Biochemist: The target is a BLUF domain-containing protein from Alphaproteobacteria.

Target sequence: MLTRLAYSSVARADLKEDDLQRIIQTCRDFNAAEEITGVLVYTGESFIQILEGTDRILDVVLAKIIADDRHYDIEILIRSEITKRAFSKWSMGFLILQDPDARRFTGLSSYSEILASLTDTWETQDSFITSCIKMLNHQMCLN

Starting nanobody, numbered sequentially: DVQLQASGGGSVQAGGSLRLSCVASQNAAGFLRMGWYRQVPGSQRERVALINFVGTTYAGSVEGRFTISRDNAKNSIYLQMNNLKPEDSAVYYCRAFAFYEYWGQGTQVTVSS

The two are predicted to dock like this:
Amino acid sequence: MLTRLAYSSVARADLKEDDLQRIIQTCRDFNAAEEITGVLVYTGESFIQILEGTDRILDVVLAKIIADDRHYDIEILIRSEITKRAFSKWSMGFLILQDPDARRFTGLSSYSEILASLTDTWETQDSFITSCIKMLNHQMCLN
Amino acid sequence: DVQLQASGGGSVQAGGSLRLSCVASQNAAGFLRMGWYRQVPGSQRERVALINFVGTTYAGSVEGRFTISRDNAKNSIYLQMNNLKPEDSAVYYCRAFAFYEYWGQGTQVTVSS
Repeated sequence: MLTRLAYSSVARADLKEDDLQRIIQTCRDFNAAEEITGVLVYTGESFIQILEGTDRILDVVLAKIIADDRHYDIEILIRSEITKRAFSKWSMGFLILQDPDARRFTGLSSYSEILASLTDTWETQDSFITSCIKMLNHQMCLN
Repeated sequence: DVQLQASGGGSVQAGGSLRLSCVASQNAAGFLRMGWYRQVPGSQRERVALINFVGTTYAGSVEGRFTISRDNAKNSIYLQMNNLKPEDSAVYYCRAFAFYEYWGQGTQVTVSS
């Protein structure tokens, strides 16, 4: 059974670019091996991660996420059965968003590529993905 | 730029009720999570109630007495507080999440014995 799990968390204040690079590589290696797809968003203060995979594998990943001391205050945003992956092209897309007033983005994955992928594969009845698209479009319109 | 405005605090005797409101400047339907937190001087903010795509959750100390709700047409969330106790006295903050965290200004709740 295919499941979508998303959470937010507060990043540790002393995270460095090297820490982020290690997080990204570890996530990509594990996700590729376990047929997990998704995206990790870092805002400078918070992480948001959206994961797609089997319930069993996502339970394993969630336990690792909870045990990771590079963030805290983990809050589940959604966990639900799905029929189709939204991030099928991505073992782990990675975005760095700046504060809401920022006019530019930095990251390893293009903001536009992820938004286009969501729009191209989006099912109109998935309210969580719709909310994500609305907020990503809002951030782009501020530019 | 999202702004949250909390209101509805005040003074009430124990056993009484208050209703807090939080109005968002932007379409609240795009928020992935909204909630209420409270803080007494000298303590960290604690989560009181949360509403997201899974449902609602409450701190154990308020469950059965407080109810969170949202009205997307009015860009608002509410906290109905019943059977108030002196321990509920705090500054209450609303919080919303949409990739960034947004906090409202606090509203003071004071419950006297």

Structural biologist: All structures and outcomes here are computed predictions, with nothing measured in a lab.

Biochemist: What does asparagine in place of Tyr100 do in the binder's CDR3?

Structural biologist: It is predicted to bind worse. Neither this variant nor the starting nanobody docks reliably, so contacts cannot say why.

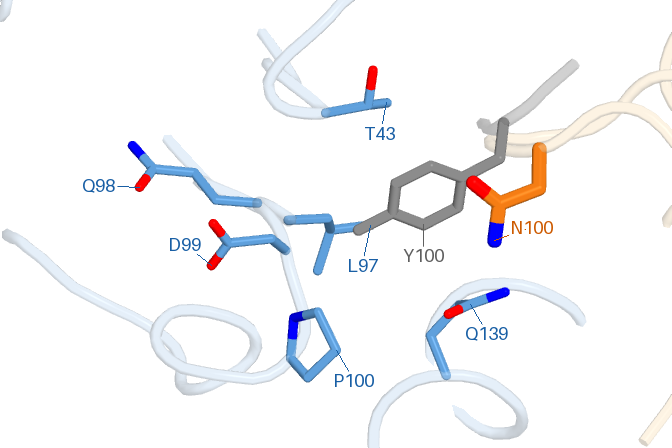
Asparagine (orange) in place of Tyr100 (gray), with target residues including Thr43 and Gln98 in blue. The close-ups each come from a single predicted structure, whose polar contacts are dashed; the discussion ignores those that don't recur across predictions.

Biochemist: And arginine in place of Leu32 in CDR1, with proline in place of Asn52 in CDR2?

Structural biologist: The calculation disfavors the pair. It adds charge and restricts the backbone, but the binder's placement remains uncertain.

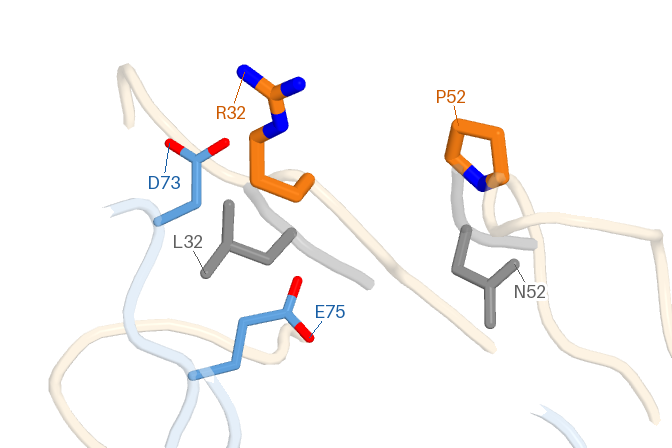
Arginine and proline in place of Leu32 and Asn52, overlaid near target Asp73 and Glu75.

Biochemist: What about leucine in place of Arg33 in CDR1, with threonine in place of Tyr100?

Structural biologist: That is expected to hurt, again without a trustworthy interface to interpret.

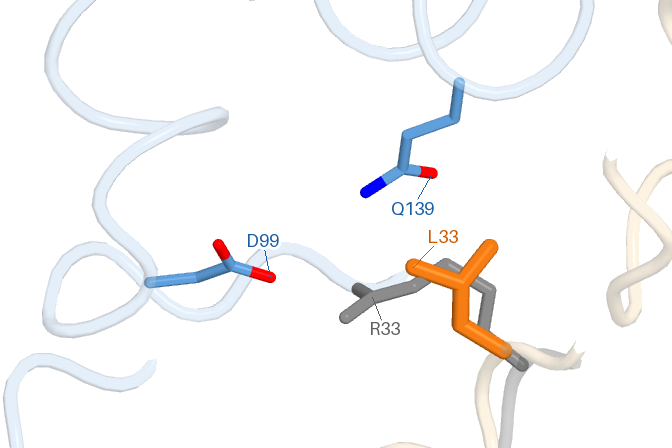
Leucine in place of Arg33, overlaid near target Asp99 and Gln139.

Biochemist: Within CDR3, tyrosine in place of Phe97 and leucine in place of Phe99?

Structural biologist: Predicted binding is worse. Adding a hydroxyl to one ring and removing the other ring leaves the docking unresolved.

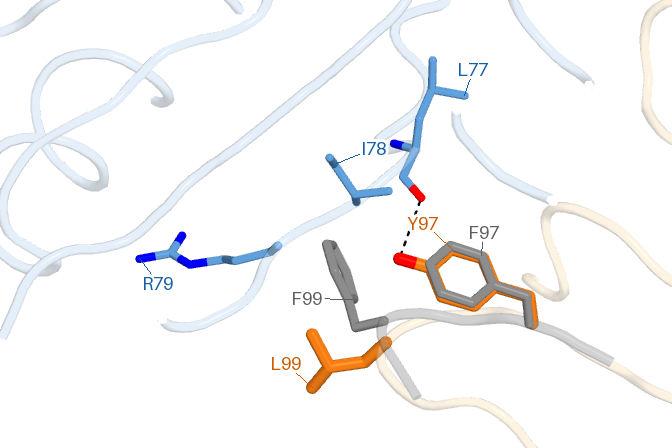
Tyrosine and leucine in place of Phe97 and Phe99, overlaid near target Leu77, Ile78 and Arg79.

Biochemist: In the same loop, threonine in place of Arg95 and tryptophan in place of Phe97?

Structural biologist: This too is disfavored by the calculation, with no settled orientation. The starting nanobody remains the parent sequence.

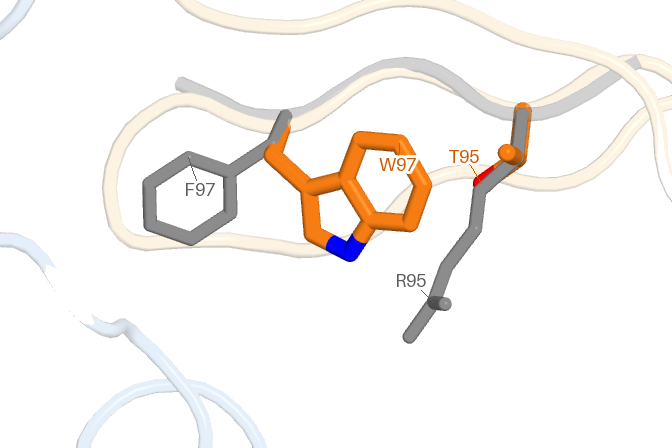
Threonine and tryptophan in place of Arg95 and Phe97, with no target residue close enough to draw.

Biochemist: How about isoleucine in place of Gly30 in CDR1, with leucine in place of Phe99?

Structural biologist: This variant is predicted to bind far better and becomes the parent sequence. A well-defined complex emerges: binder Ile30 rests against the target's helical Lys134, Met135 and His138, while binder Leu99 nestles among target Thr43, Ile48, Leu97, Met135 and Gln139. Both plausibly bury nonpolar surface around Met135. Neither earns the credit alone, and the same leucine was part of a disfavored pair earlier.

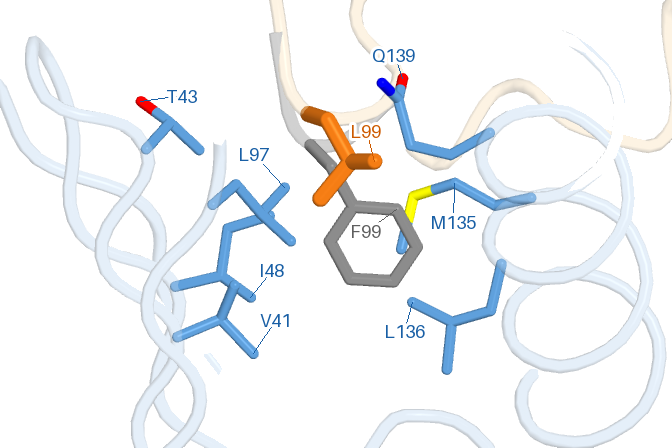
Leucine in place of Phe99, with target Ile48, Leu97, Met135 and Gln139.

Biochemist: From there, leucine in place of Phe97 and glycine in place of Tyr100?

Structural biologist: They are expected to hurt badly. In the parent sequence, Phe97 covers the target's strand residues Ser8, Ile48 and Leu77, while Tyr100 touches target Thr43 and hydrogen-bonds to target Gln98. The variant has no dependable placement, perhaps because both rings are gone and glycine loosens the loop.

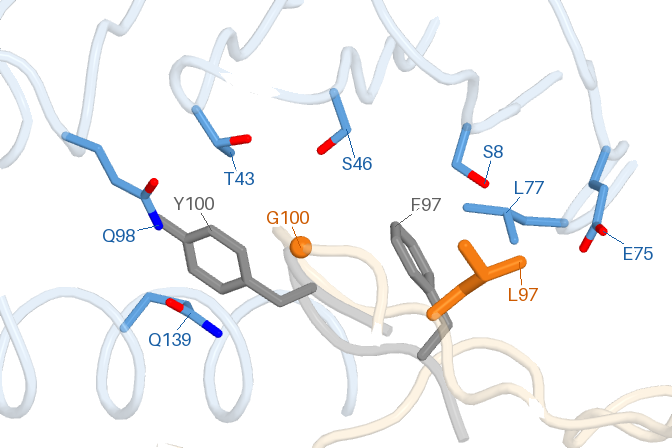
Leucine and glycine in place of Phe97 and Tyr100, with target Ser8, Thr43, Leu77 and Gln98.

Biochemist: And leucine in place of Val54 in CDR2, with valine in place of Leu99?

Structural biologist: The calculation strongly disfavors them. Position 54 keeps target Ile78 and adds Ile76, but the shorter Val99 no longer reaches target Ile48. Binder Tyr100 gains packing against target Gln98, while binder Leu32 loses target Cys132. Reach at position 99 may matter, though either substitution could be responsible.

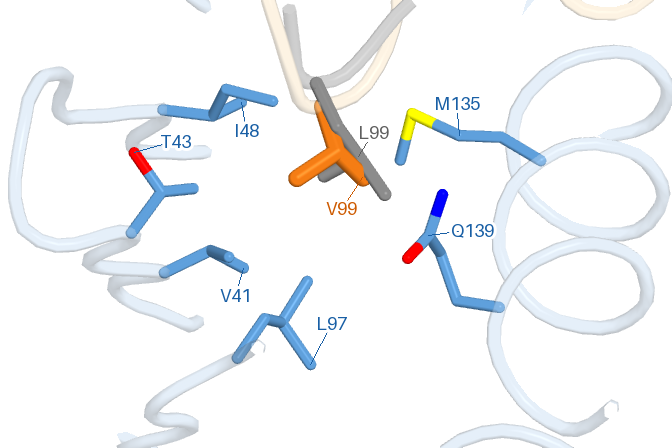
Valine in place of Leu99, with target Thr43, Ile48, Leu97 and Met135.

Biochemist: What does arginine in place of Glu101 do in CDR3?

Structural biologist: It is predicted to bind far worse. The glutamate has no consistent target partner, and the arginine only grazes target Val10, so the contacts leave this drop unexplained.

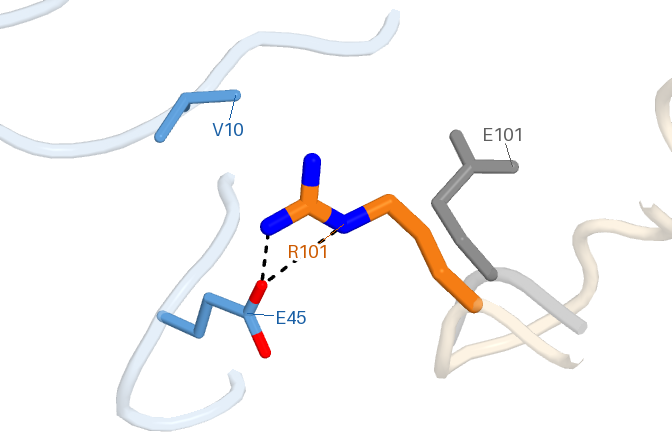
Arginine in place of Glu101, with target Val10 and Glu45.

Biochemist: How does asparagine in place of Tyr100 fare in this parent sequence?

Structural biologist: It is expected to hurt. Asparagine scarcely reaches target Thr43 and loses the hydrogen bond to target Gln98, suggesting that a small polar group cannot replace the ring's bulk and reach.

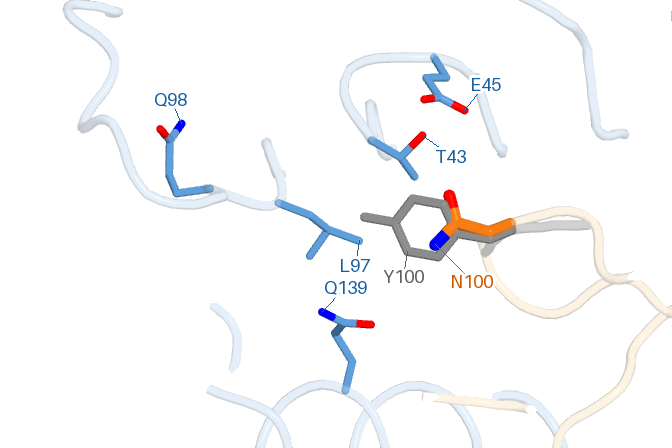
Asparagine in place of Tyr100, with target Thr43 and Gln98.

Biochemist: And threonine in place of Asn52, with glycine in place of Tyr100?

Structural biologist: Predicted binding is much worse. Binder Asn52 normally hydrogen-bonds to the backbone of target Ile76 and leans on Leu77 next to it. With both that amide and the tyrosine ring removed, the docking becomes uncertain.

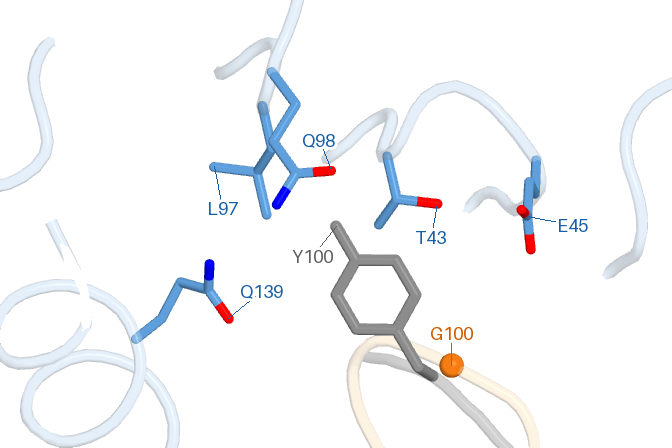
Glycine in place of Tyr100, overlaid near target Thr43 and Gln98.

Biochemist: What about tyrosine in place of Leu32 and methionine in place of Leu99?

Structural biologist: The calculation heavily disfavors this variant and cannot place it reliably. Binder Leu32 sits between the target's strand residue Leu77 and helical Phe128, Ser131, Cys132 and Met135. Tyrosine may overfill that space, and flexible methionine may fit the patch around target Leu97 less snugly.

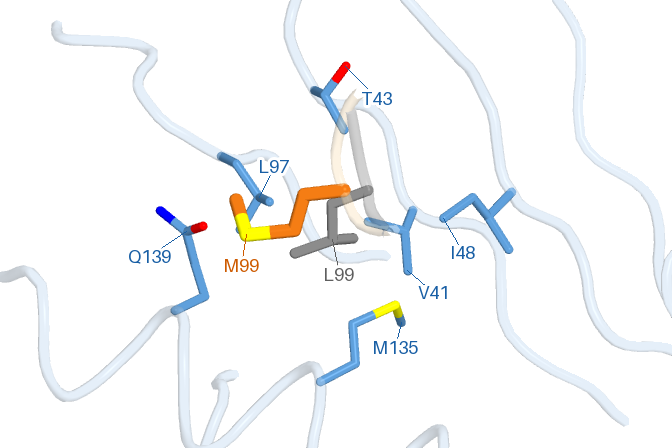
Methionine in place of Leu99, overlaid near target Ile48, Leu97 and Met135.

Biochemist: Aspartate in place of Asn52, with glycine in place of Arg95?

Structural biologist: That is expected to hurt greatly, and no clear binding mode survives. Aspartate's charged side chain cannot donate a hydrogen bond to the backbone of target Ile76, and glycine removes a positive charge that brushes target Glu75. Together they may leave the binder too negative beside that glutamate.

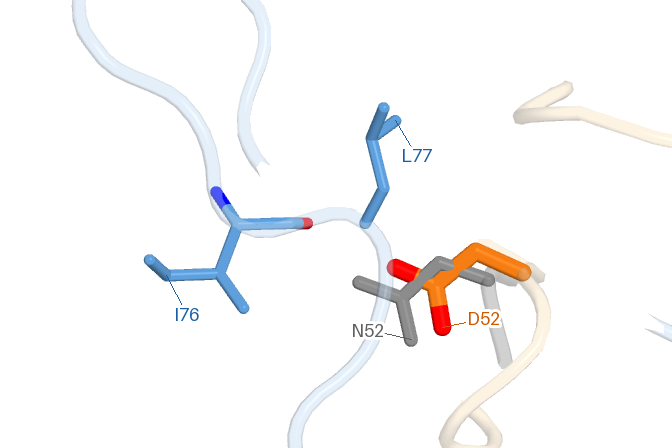
Aspartate in place of Asn52, overlaid near target Ile76 and Leu77.

Biochemist: In CDR1, what about proline in place of Ala29?

Structural biologist: It is predicted to bind far worse. Alanine touches target Lys134 and forms a backbone hydrogen bond to target Ser131; proline trades both for target His138. Binder Gln26 and Ile30 lose that histidine, and Ile30 shifts from target Met135 to Ser131. Proline's rigid ring and missing backbone NH probably displace the loop.

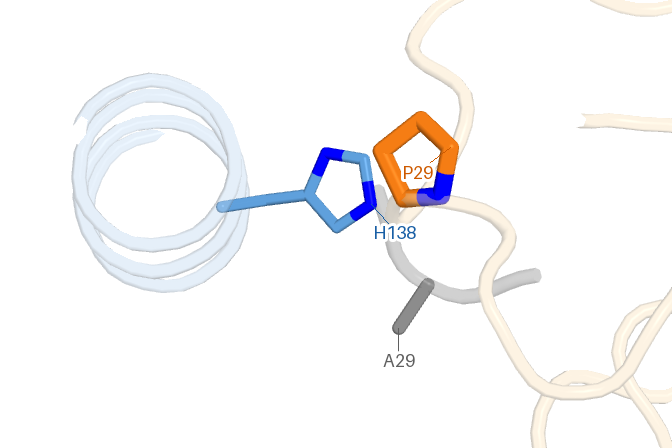
Proline in place of Ala29, overlaid near target His138.

Biochemist: And serine in place of Arg33?

Structural biologist: The calculation favors it, so it joins the parent sequence. Arginine's salt bridge to target Glu75 and hydrogen bond to target Ser8 give way to a serine hydrogen bond with Glu75. Binder Leu50 and Asn52 now also engage that glutamate, and binder Val54 pairs backbone to backbone with target Leu77, although binder Phe97 loses that leucine. The smaller residue may let CDR2 settle against the strand.

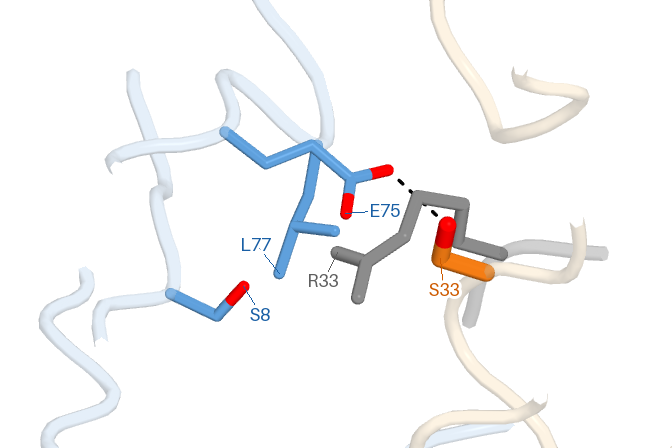
Serine in place of Arg33, with target Ser8, Glu75 and Leu77.

Biochemist: How about aspartate in place of Ala29, with leucine in place of Ala98 in CDR3?

Structural biologist: Predicted binding falls sharply. Aspartate gains a salt bridge to target Lys134 but loses the backbone bond to target Ser131. Leucine touches target Met135 as alanine does, yet binder Leu32 loses target Ser131 and Met135, and binder Gln26 loses target His138. Either substitution might pry CDR1 from the helix.

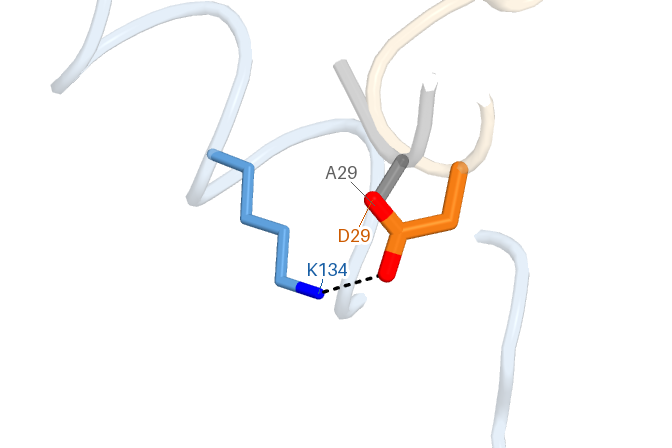
Aspartate in place of Ala29, with target Lys134.

Biochemist: And glutamate in place of Ala29, with arginine in place of Glu101?

Structural biologist: The pair is expected to help and is kept. Glutamate retains the backbone bond to target Ser131 and the packing against target Lys134, adding a salt bridge to that lysine, perhaps with less strain than the shorter aspartate. Whereas Glu101 only skims target Val10, arginine rests against it and engages target Glu45 through a salt bridge and a backbone hydrogen bond. Binder framework Arg47 also gains a salt bridge to target Asp73. Since Arg101 alone is strongly disfavored in an earlier parent sequence, the credit cannot be divided.

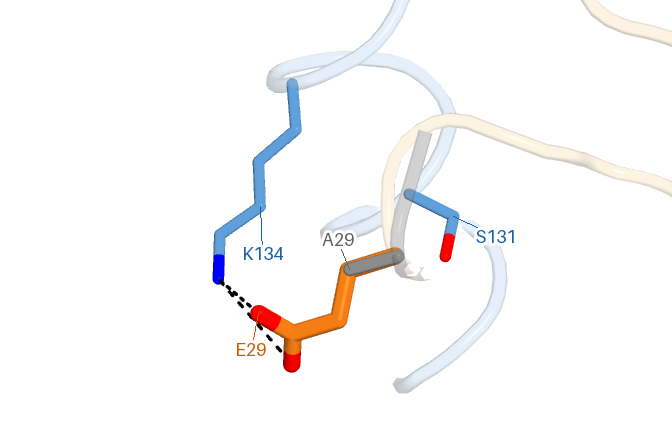
Glutamate in place of Ala29, with target Ser131 and Lys134.

Biochemist: Which design comes out best overall?

Structural biologist: The one carrying Glu29, Ile30, Ser33, Leu99 and Arg101, which is predicted to bind far better than the start, with a confidently modelled interface.

Its sequence: DVQLQASGGGSVQAGGSLRLSCVASQNAEIFLSMGWYRQVPGSQRERVALINFVGTTYAGSVEGRFTISRDNAKNSIYLQMNNLKPEDSAVYYCRAFALYRYWGQGTQVTVSS

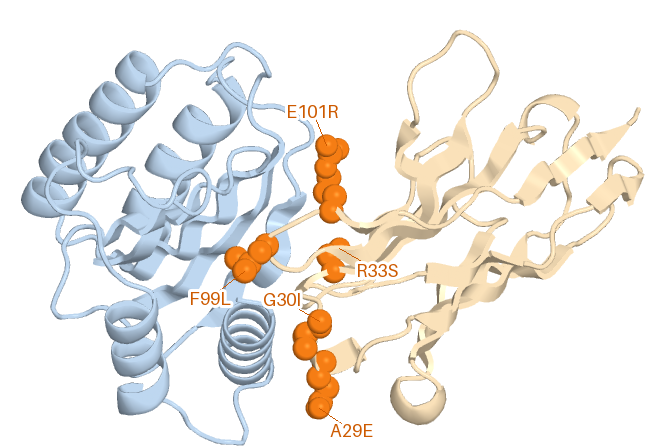
The whole complex, with the target pale blue, the binder pale orange and substituted side chains as orange spheres.

Biochemist: So what does this target want from a binder?

Structural biologist: The predictions favor a nonpolar center: aliphatic binder residues Ile30, Leu32 and Leu99 against the target's helical face, Phe53 spanning helix and strand, and aromatic rings at binder positions 97 and 100. Around it they favor matched polar groups, with binder Ser33, Asn52 and Arg95 surrounding target Glu75, and CDR2 pairing with the backbone of target Leu77. Binder Glu29 and Arg101 are favored together, facing opposite charges.

They argue against proline at binder position 29 and asparagine at 100. Less certainly, because these come in pairs, they disfavor extra bulk at 32 or 98, replacing Asn52 or Phe97, and valine or methionine at 99. A new salt bridge is not expected to be enough when nearby packing and backbone hydrogen bonds are lost.